# Side-chain replacements in a minibinder against a Bacteroidales cupin protein

The target was a cupin domain-containing protein from Bacteroidales.

Target sequence: MLSRLFVLNVANLCSCPFNENILKTNNEKAINLKSRKMTKIKIVVHKKDALKKVFKGVSLDSLAIGEKSMVAKMNYVKGNFATTHQHPHEQCGYVISGEYRLKVEIPEENIDILLHAGDSYAIPGNTPHSFEVIEGGEVVDVFTPQREDYL

Starting binder sequence: MSEVAKRAIEIYNRFMELYDDPGPEANALALALHRIKHELRDEGGEENLAIAQAILEILYEYQEEPI

This is the structural model for those sequences.
């Protein structure tokens, strides 16, 4: 089977229509669904009751889900990564353990930094970022508003 | 074509052979693509940036639910 690169020449790759619009559409749908429904909040989510989700070797636990934010715990192994993407949710993280490379694209500069236990970050909504696991560990992310695509 | 671009296309082609059958080799190639995407962007130039953009788009599709 020929690769997609062989099917498309380099000039056609420059005009590809699949970039940032797909990302924004999915996130906007998640936000709109939340704004239409009032649900009773669980004040406490014990770790045994966390909703577990696994995809492509990345495990996460959905923990407390509030009206305006949610807490998720990422259970990373070495080699996991999230390629450059964005979402409308602000993402505030705290590193429990492990080592990670965070890249964030802001108008002033591109951030490229290693994170270790005790470090934290705040990624504004709709800001391109990528995340690579150098050493496996756990990271807590708080999203505002909550990410319904994690539920 | 730059040396980084030649290597990126090689990795891309190998990855696409495994795209529909994910496993440890496909995931390792996906990580290699992620890393060389950054090298392409750092080096710059119209051709490198076009290849980096194509890599970004296929990796986003491959990962399905980015974190």

All structures and effects on binding are computational estimates rather than measurements.

(1) The Tyr19→Trp/Leu59→Phe/Gln63→Met variant was predicted to be detrimental, so the starting design remained the current lead. Binder Leu59 and Gln63, in helix 3, had rested against target Phe81 and Thr83, with Gln63 hydrogen-bonding to the backbone of both. Binder Tyr19 had no consistent contact. The variant could not be placed reliably on the target. Methionine lacks glutamine's hydrogen-bonding amide, a plausible cause, although no replacement was tested alone.

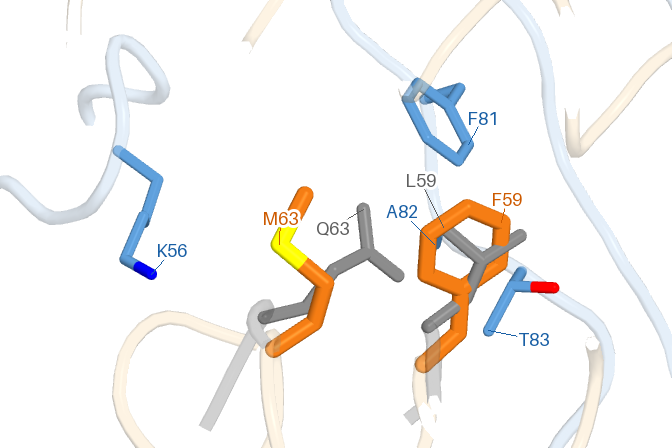
Gln63→Met and Leu59→Phe overlaid on the earlier pose, with old side chains gray, new ones orange, and target Lys56, Phe81, Ala82 and Thr83 blue. Here and below, any dashes link polar atoms that lie close in one sampled model; a bond that most other predictions lack is treated as absent in the text.

(2) With Glu47→Leu/Ala50→Lys/Glu64→Val, the complex was expected to form less readily. Binder Glu47 had no consistent partner, Ala50 had only grazed target Val10 and Leu13, and binder Glu64 had brushed target Lys56. No dependable binding geometry emerged, which such marginal contacts did not explain.

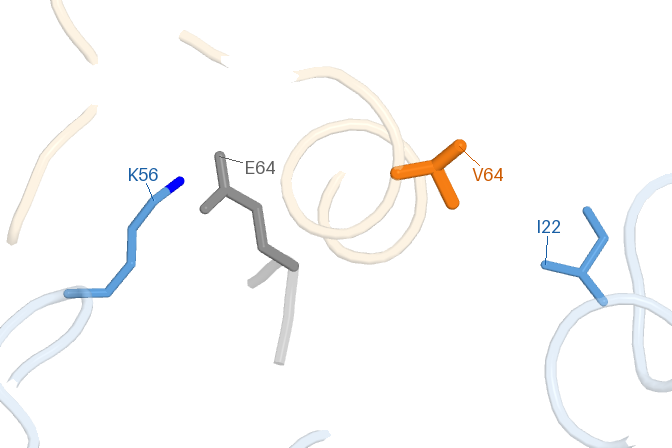
Glu64→Val overlaid on the earlier pose, near target Ile22 and Lys56.

(3) Ile58→Val made little difference to predicted binding. The shorter side chain in helix 3 gave up its packing against target Arg4, and binder Ile67 lost contact with target Phe55. Neither contact appeared essential, and the replacement was not kept.

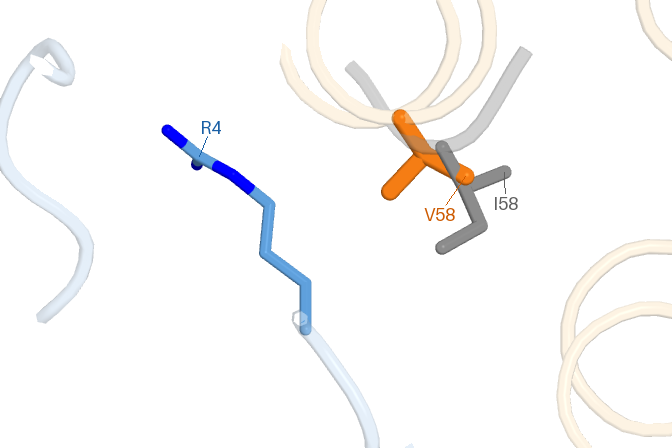
Ile58→Val beside target Arg4.

(4) After Ile67→Leu, modelled binding held steady. The binder's last residue kept its packing against target Phe55 and Val58 and its backbone hydrogen bond to target His85, but lost target Met74. Binder His34 and His38 gained contacts with target Thr83 and Ser130, respectively. The two hydrophobic isomers seemed interchangeable, and the current lead was unchanged.

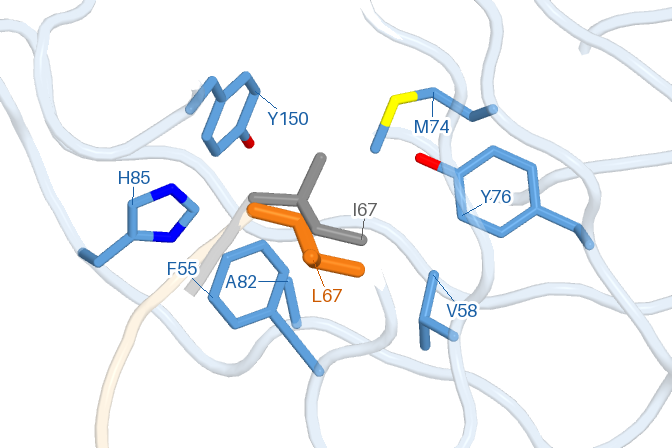
Ile67→Leu among target Phe55, Val58, Met74 and His85.

(5) The Tyr60→Glu variant was predicted to perform on par with the current lead and was not adopted. The tyrosine in helix 3 had lain against target His85, whereas glutamate only skimmed target Thr83 and Thr84. The binder shifted, its His34 meeting target Thr83 and its Ile67 leaving target Phe55 and Val58. The aromatic ring appeared dispensable.

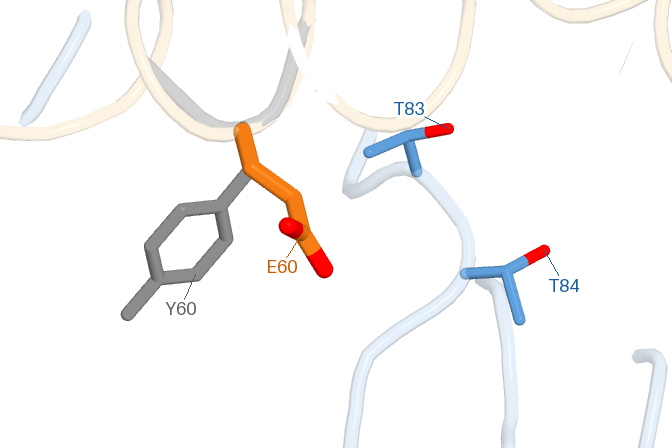
Tyr60→Glu near target Thr83 and Thr84, with the old binder superposed on the new pose.

(6) His38→Phe was computed to be beneficial, and this variant became the current lead. In helix 2, histidine had both packed against and hydrogen-bonded to target Lys103, while phenylalanine kept only the packing. A nonpolar ring may better suit the hydrocarbon stem of that lysine. New contacts from binder Lys37 to target Thr83 and binder Glu64 to target Lys56 may also have helped.

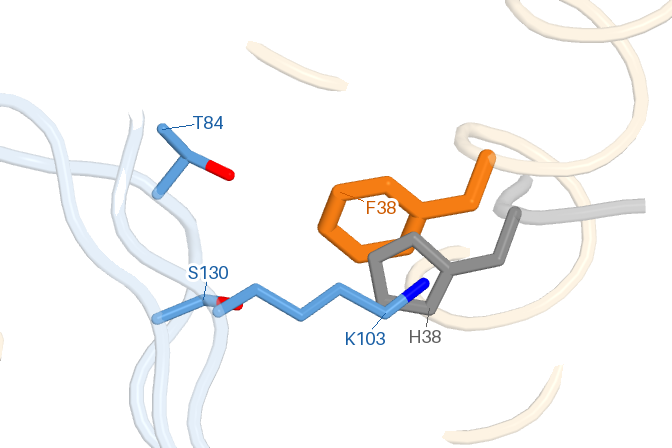
His38→Phe with target Thr84, Lys103 and Ser130.

(7) With His34→Tyr/Arg35→Val/Gln53→Pro, the complex was predicted to form far less readily. Binder His34 had contacted target Phe81, and binder Arg35 had formed a salt bridge with target Glu132. Binder Gln53 had engaged target Phe18 and Asn19. No credible arrangement remained. Valine cannot form a salt bridge, proline could disrupt helix 3, and tyrosine might crowd the interface, but these effects were not separable.

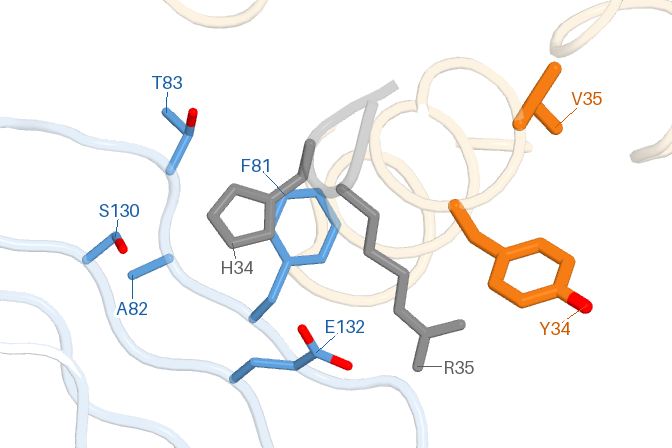
His34→Tyr and Arg35→Val overlaid on the earlier pose, near target Phe81, Thr83 and Glu132.

(8) Tyr60→Arg was a gain for predicted binding and was carried forward. Tyrosine had contacted target Leu23 and His85, whereas arginine hydrogen-bonded to the backbone of target Thr84. As the binder moved, its His34 gained packing and a hydrogen bond with target Thr83, although some packing against target Gly79, Phe81 and Ala82 was lost. A long hydrogen-bond donor may suit this site, consistent with the absence of any gain from glutamate.

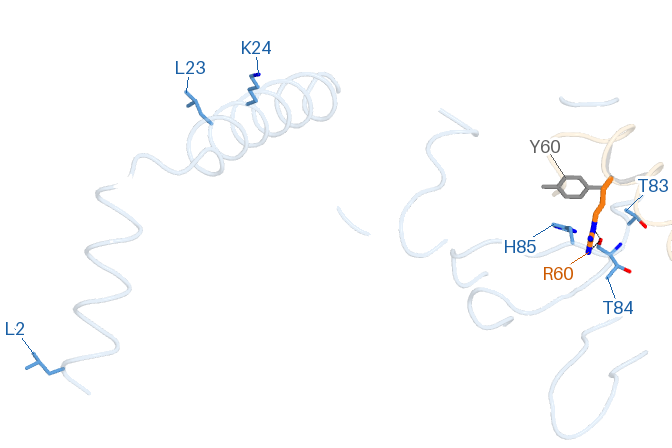
Tyr60→Arg with target Leu23, Thr83, Thr84 and His85.

(9) After Leu31→Ala, modelled binding deteriorated sharply. This leucine in helix 2 had nestled against target Phe81 and Glu132, and with alanine the binder found no reliable position. Since only three carbon atoms had been removed, the leucine probably served as a hydrophobic anchor.

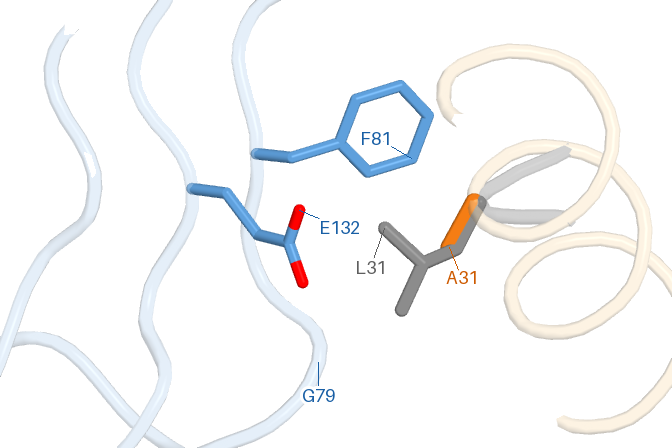
Leu31→Ala overlaid on the earlier pose, near target Gly79, Phe81 and Glu132.

(10) The Leu31→Gln/Arg60→Gln/Glu64→Gln variant was predicted to perform worse than the current lead. In a shifted pose, binder Gln31 retained packing against target Phe81 and Glu132 and added a hydrogen bond to the latter. Binder Gln60 still bonded to the backbone of target Thr84, but binder position 64 lost its salt bridge with target Lys56. Burying a polar amide at the anchor may have been costly, though this was not isolated.

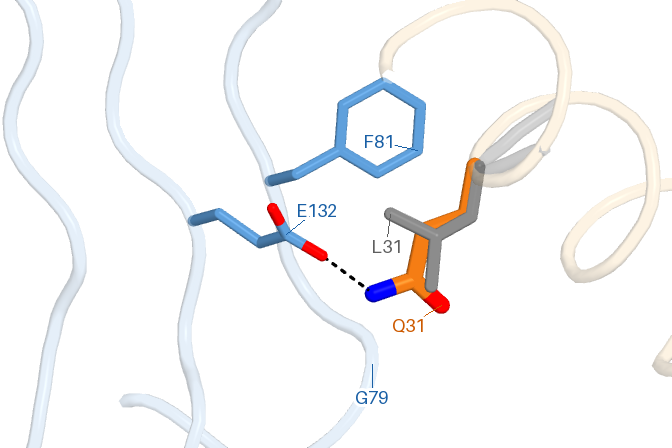
Leu31→Gln near target Gly79, Phe81 and Glu132, with the old binder superposed on the new pose.

(11) Leu56→Ile/Leu59→Asp/Pro66→Ala was computed to be highly detrimental. Binder Leu56 and Leu59 had covered target Thr84 and Thr83, respectively, while binder Pro66 had touched target His85 and bonded through its backbone to target Arg147. The variant yielded no trustworthy complex. Placing a charge at the packed binder position 59 was one possible cause.

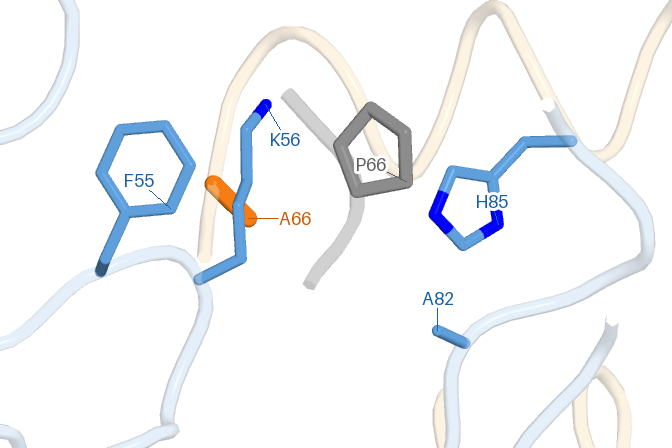
Pro66→Ala overlaid on the earlier pose, near target Phe55, Lys56, Ala82 and His85.

(12) With Leu31→Val, the complex was expected to form less readily. Valine kept contact with target Phe81 but exchanged target Glu132 for Gly79 as the binder shifted. New contacts from binder Asn27, His34 and Leu59 apparently did not compensate. The loss was smaller than with alanine, suggesting that this site rewards nonpolar bulk with the reach of leucine.

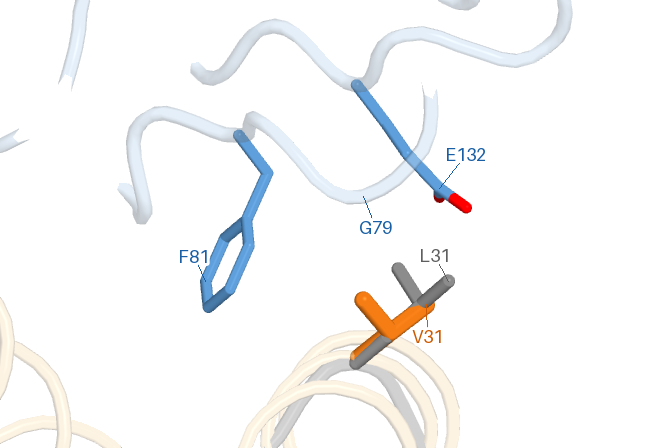
Leu31→Val near target Gly79, Phe81 and Glu132, with the old binder superposed on the new pose.

(13) Asp21→Ser/Glu64→Gly/Pro66→Leu was a large gain for predicted binding and became the current lead. Binder position 66 left target His85 and Arg147, with leucine now packing against target Phe55 and Val58 and its backbone hydrogen-bonding to target Tyr150. Glycine forfeited the salt bridge to target Lys56, and binder position 21 had no lasting contact before or after. In the new pose, binder Pro22 and Asn27 engaged target Lys56, and binder Leu31 reached target Gly79. A more flexible tail may have let leucine settle on the hydrophobic patch, but this variant alone could not apportion credit.

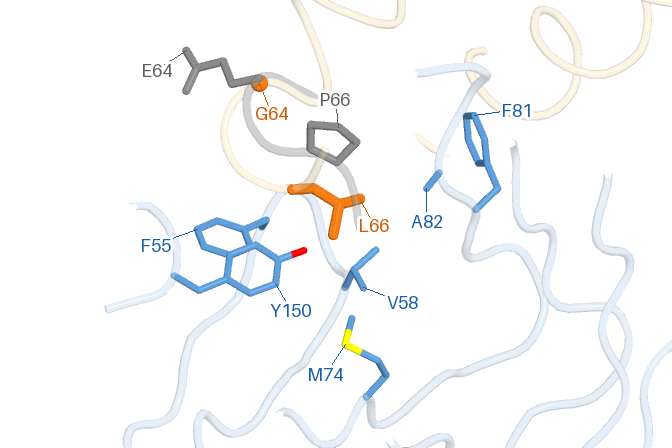
Pro66→Leu and Glu64→Gly with target Phe55, Val58 and Tyr150, the old binder superposed on the new pose.

(14) After Glu47→Arg, modelled binding deteriorated. The glutamate in helix 3 had leaned on target Val10, while arginine found no stable partner. Binder Leu66 gained a backbone hydrogen bond to target Arg147, but binder Pro22, Asn27 and Tyr62 lost contacts with target Lys56. How the charge reversal produced these changes elsewhere was unclear.

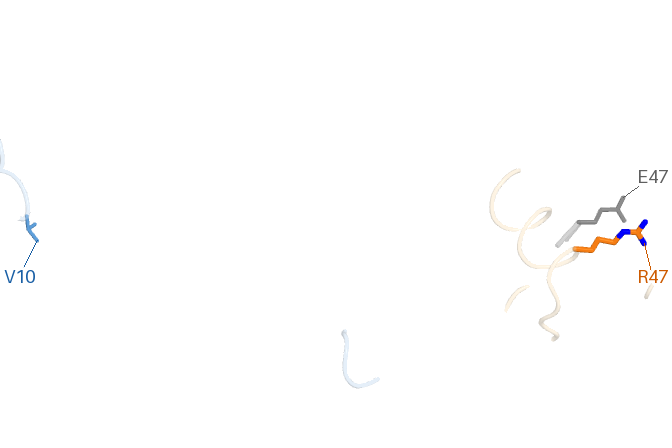
Glu47→Arg beside target Val10.

(15) The Asn13→Glu/Lys37→Tyr/Ile58→Ala variant was predicted to perform far worse than the current lead. Binder Lys37 had hydrogen-bonded to target Thr84, which tyrosine scarcely reached. Binder positions 13 and 58 made little or no contact in either form. The binder moved and lost contacts with target Lys56 and Gly79. The bulky ring or weaker support within helix 3 could have contributed.

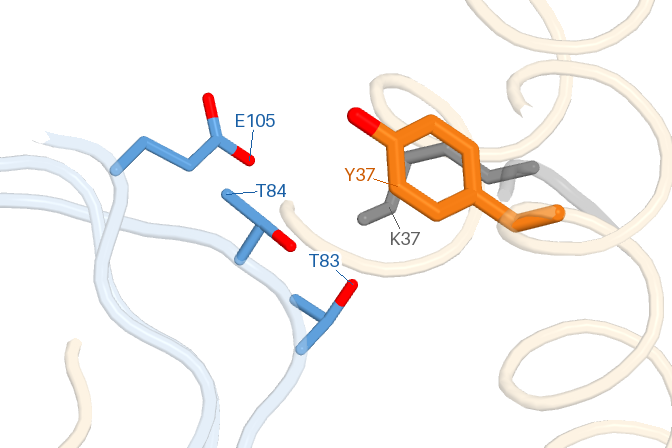
Lys37→Tyr with target Thr83, Thr84 and Glu105.

(16) Ile58→Leu was computed to be inconsequential and was not retained. Neither side chain made persistent contact with the target, so an exchange preserving size and hydrophobicity presumably left the interface undisturbed.

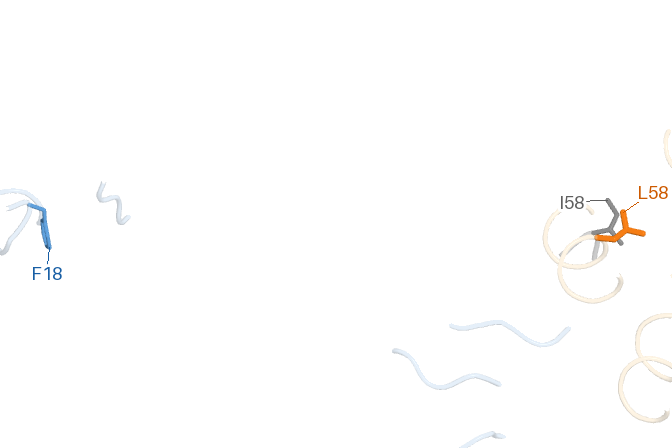
Ile58→Leu with target Phe18.

(17) With Leu66→Ala, the complex was expected to form far less readily. Alanine left target Phe55, Val58 and Tyr150 and returned to target His85 and Arg147, the former partners of proline. The contacts gained with target Lys56 and Gly79 in variant 13 also disappeared. This single replacement showed that the current lead depended on its Leu66, probably because a large nonpolar side chain held the tail on the hydrophobic patch.

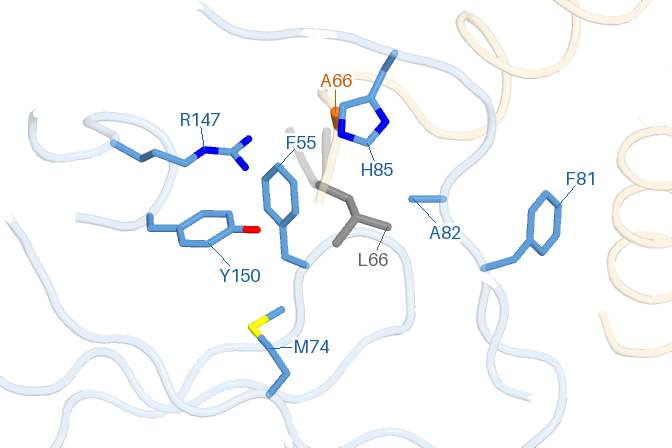
Leu66→Ala among target Phe55, His85, Arg147 and Tyr150.

(18) Glu47→Asn/Leu59→Arg/Gln63→Met was a large loss for predicted binding. Binder Glu47 and Leu59 had packed against target Val10 and Thr83, respectively, and binder Gln63 had bonded to the backbone of target Phe81 and Thr83. No convincing placement was found. As in variant 1, binder positions 59 and 63 changed together, so disturbed packing could not be distinguished from lost hydrogen bonds.

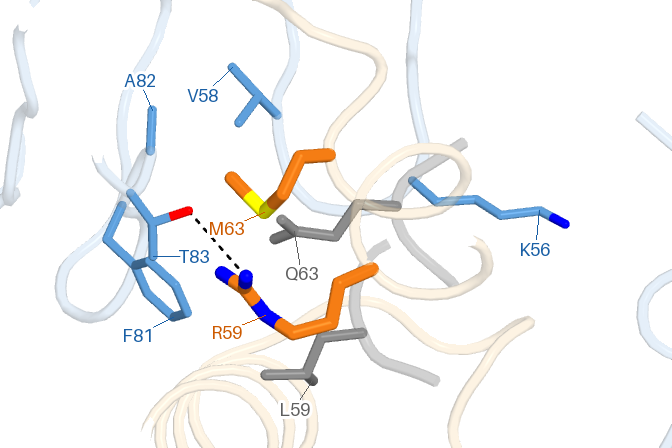
Gln63→Met and Leu59→Arg overlaid on the earlier pose, near target Phe81, Ala82 and Thr83.

(19) After Tyr12→His/Lys37→Asn/Ile67→Leu, modelled binding improved, and the variant became the current lead. Binder position 12 lost its packing against target Leu8, and binder position 37 lost its hydrogen bond to target Thr84. Binder Leu67 reproduced isoleucine's packing against target Ala82 and His85 and its backbone bond to target Arg147. These contacts did not account for the improvement.

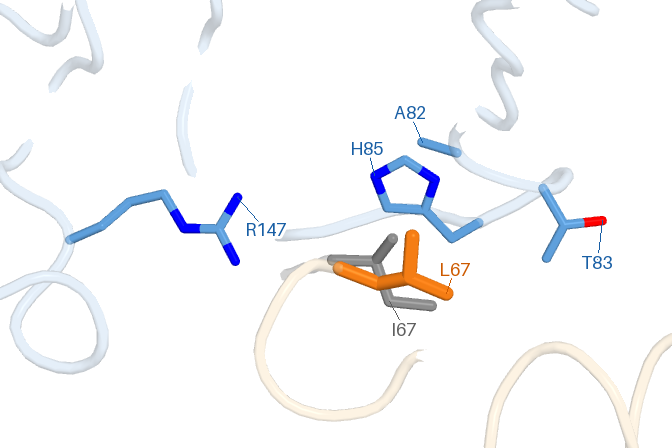
Ile67→Leu with target Ala82, Thr83, His85 and Arg147.

Variant 19 was the best design overall, with a confidently modelled interface and far better predicted binding than the starting design. It carried Tyr12→His/Asp21→Ser/Lys37→Asn/His38→Phe/Tyr60→Arg/Glu64→Gly/Pro66→Leu/Ile67→Leu.

Final binder sequence: MSEVAKRAIEIHNRFMELYDSPGPEANALALALHRINFELRDEGGEENLAIAQAILEILREYQGELL

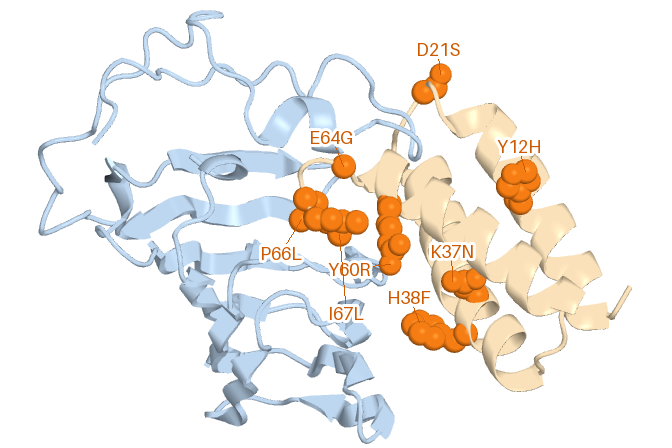
The final complex, with the target pale blue, the binder pale orange and side chains differing from the start shown as orange spheres.

The predictions favored a binder with two hydrophobic anchors, each supported by single replacements: Leu31 against target Gly79, Phe81 and Glu132, and Leu66 against target Phe55, Val58 and Ala82. They also favored a nonpolar ring at binder position 38, beside target Lys103, and arginine at binder position 60, bonding to the backbone of target Thr84. Binder His34, Leu56, Leu59 and Gln63 covered the target stretch from Phe81 to Thr84, and binder Arg35 paired with target Glu132, although evidence for keeping these came only from combined replacements. Binder positions 58 and 67 tolerated similar aliphatic side chains.

The predictions disfavored shortening either anchor or placing arginine at binder position 47. With less certainty, they also argued against a polar residue at binder position 31, a charge at 59, and loss of the hydrogen-bonding amide at 63.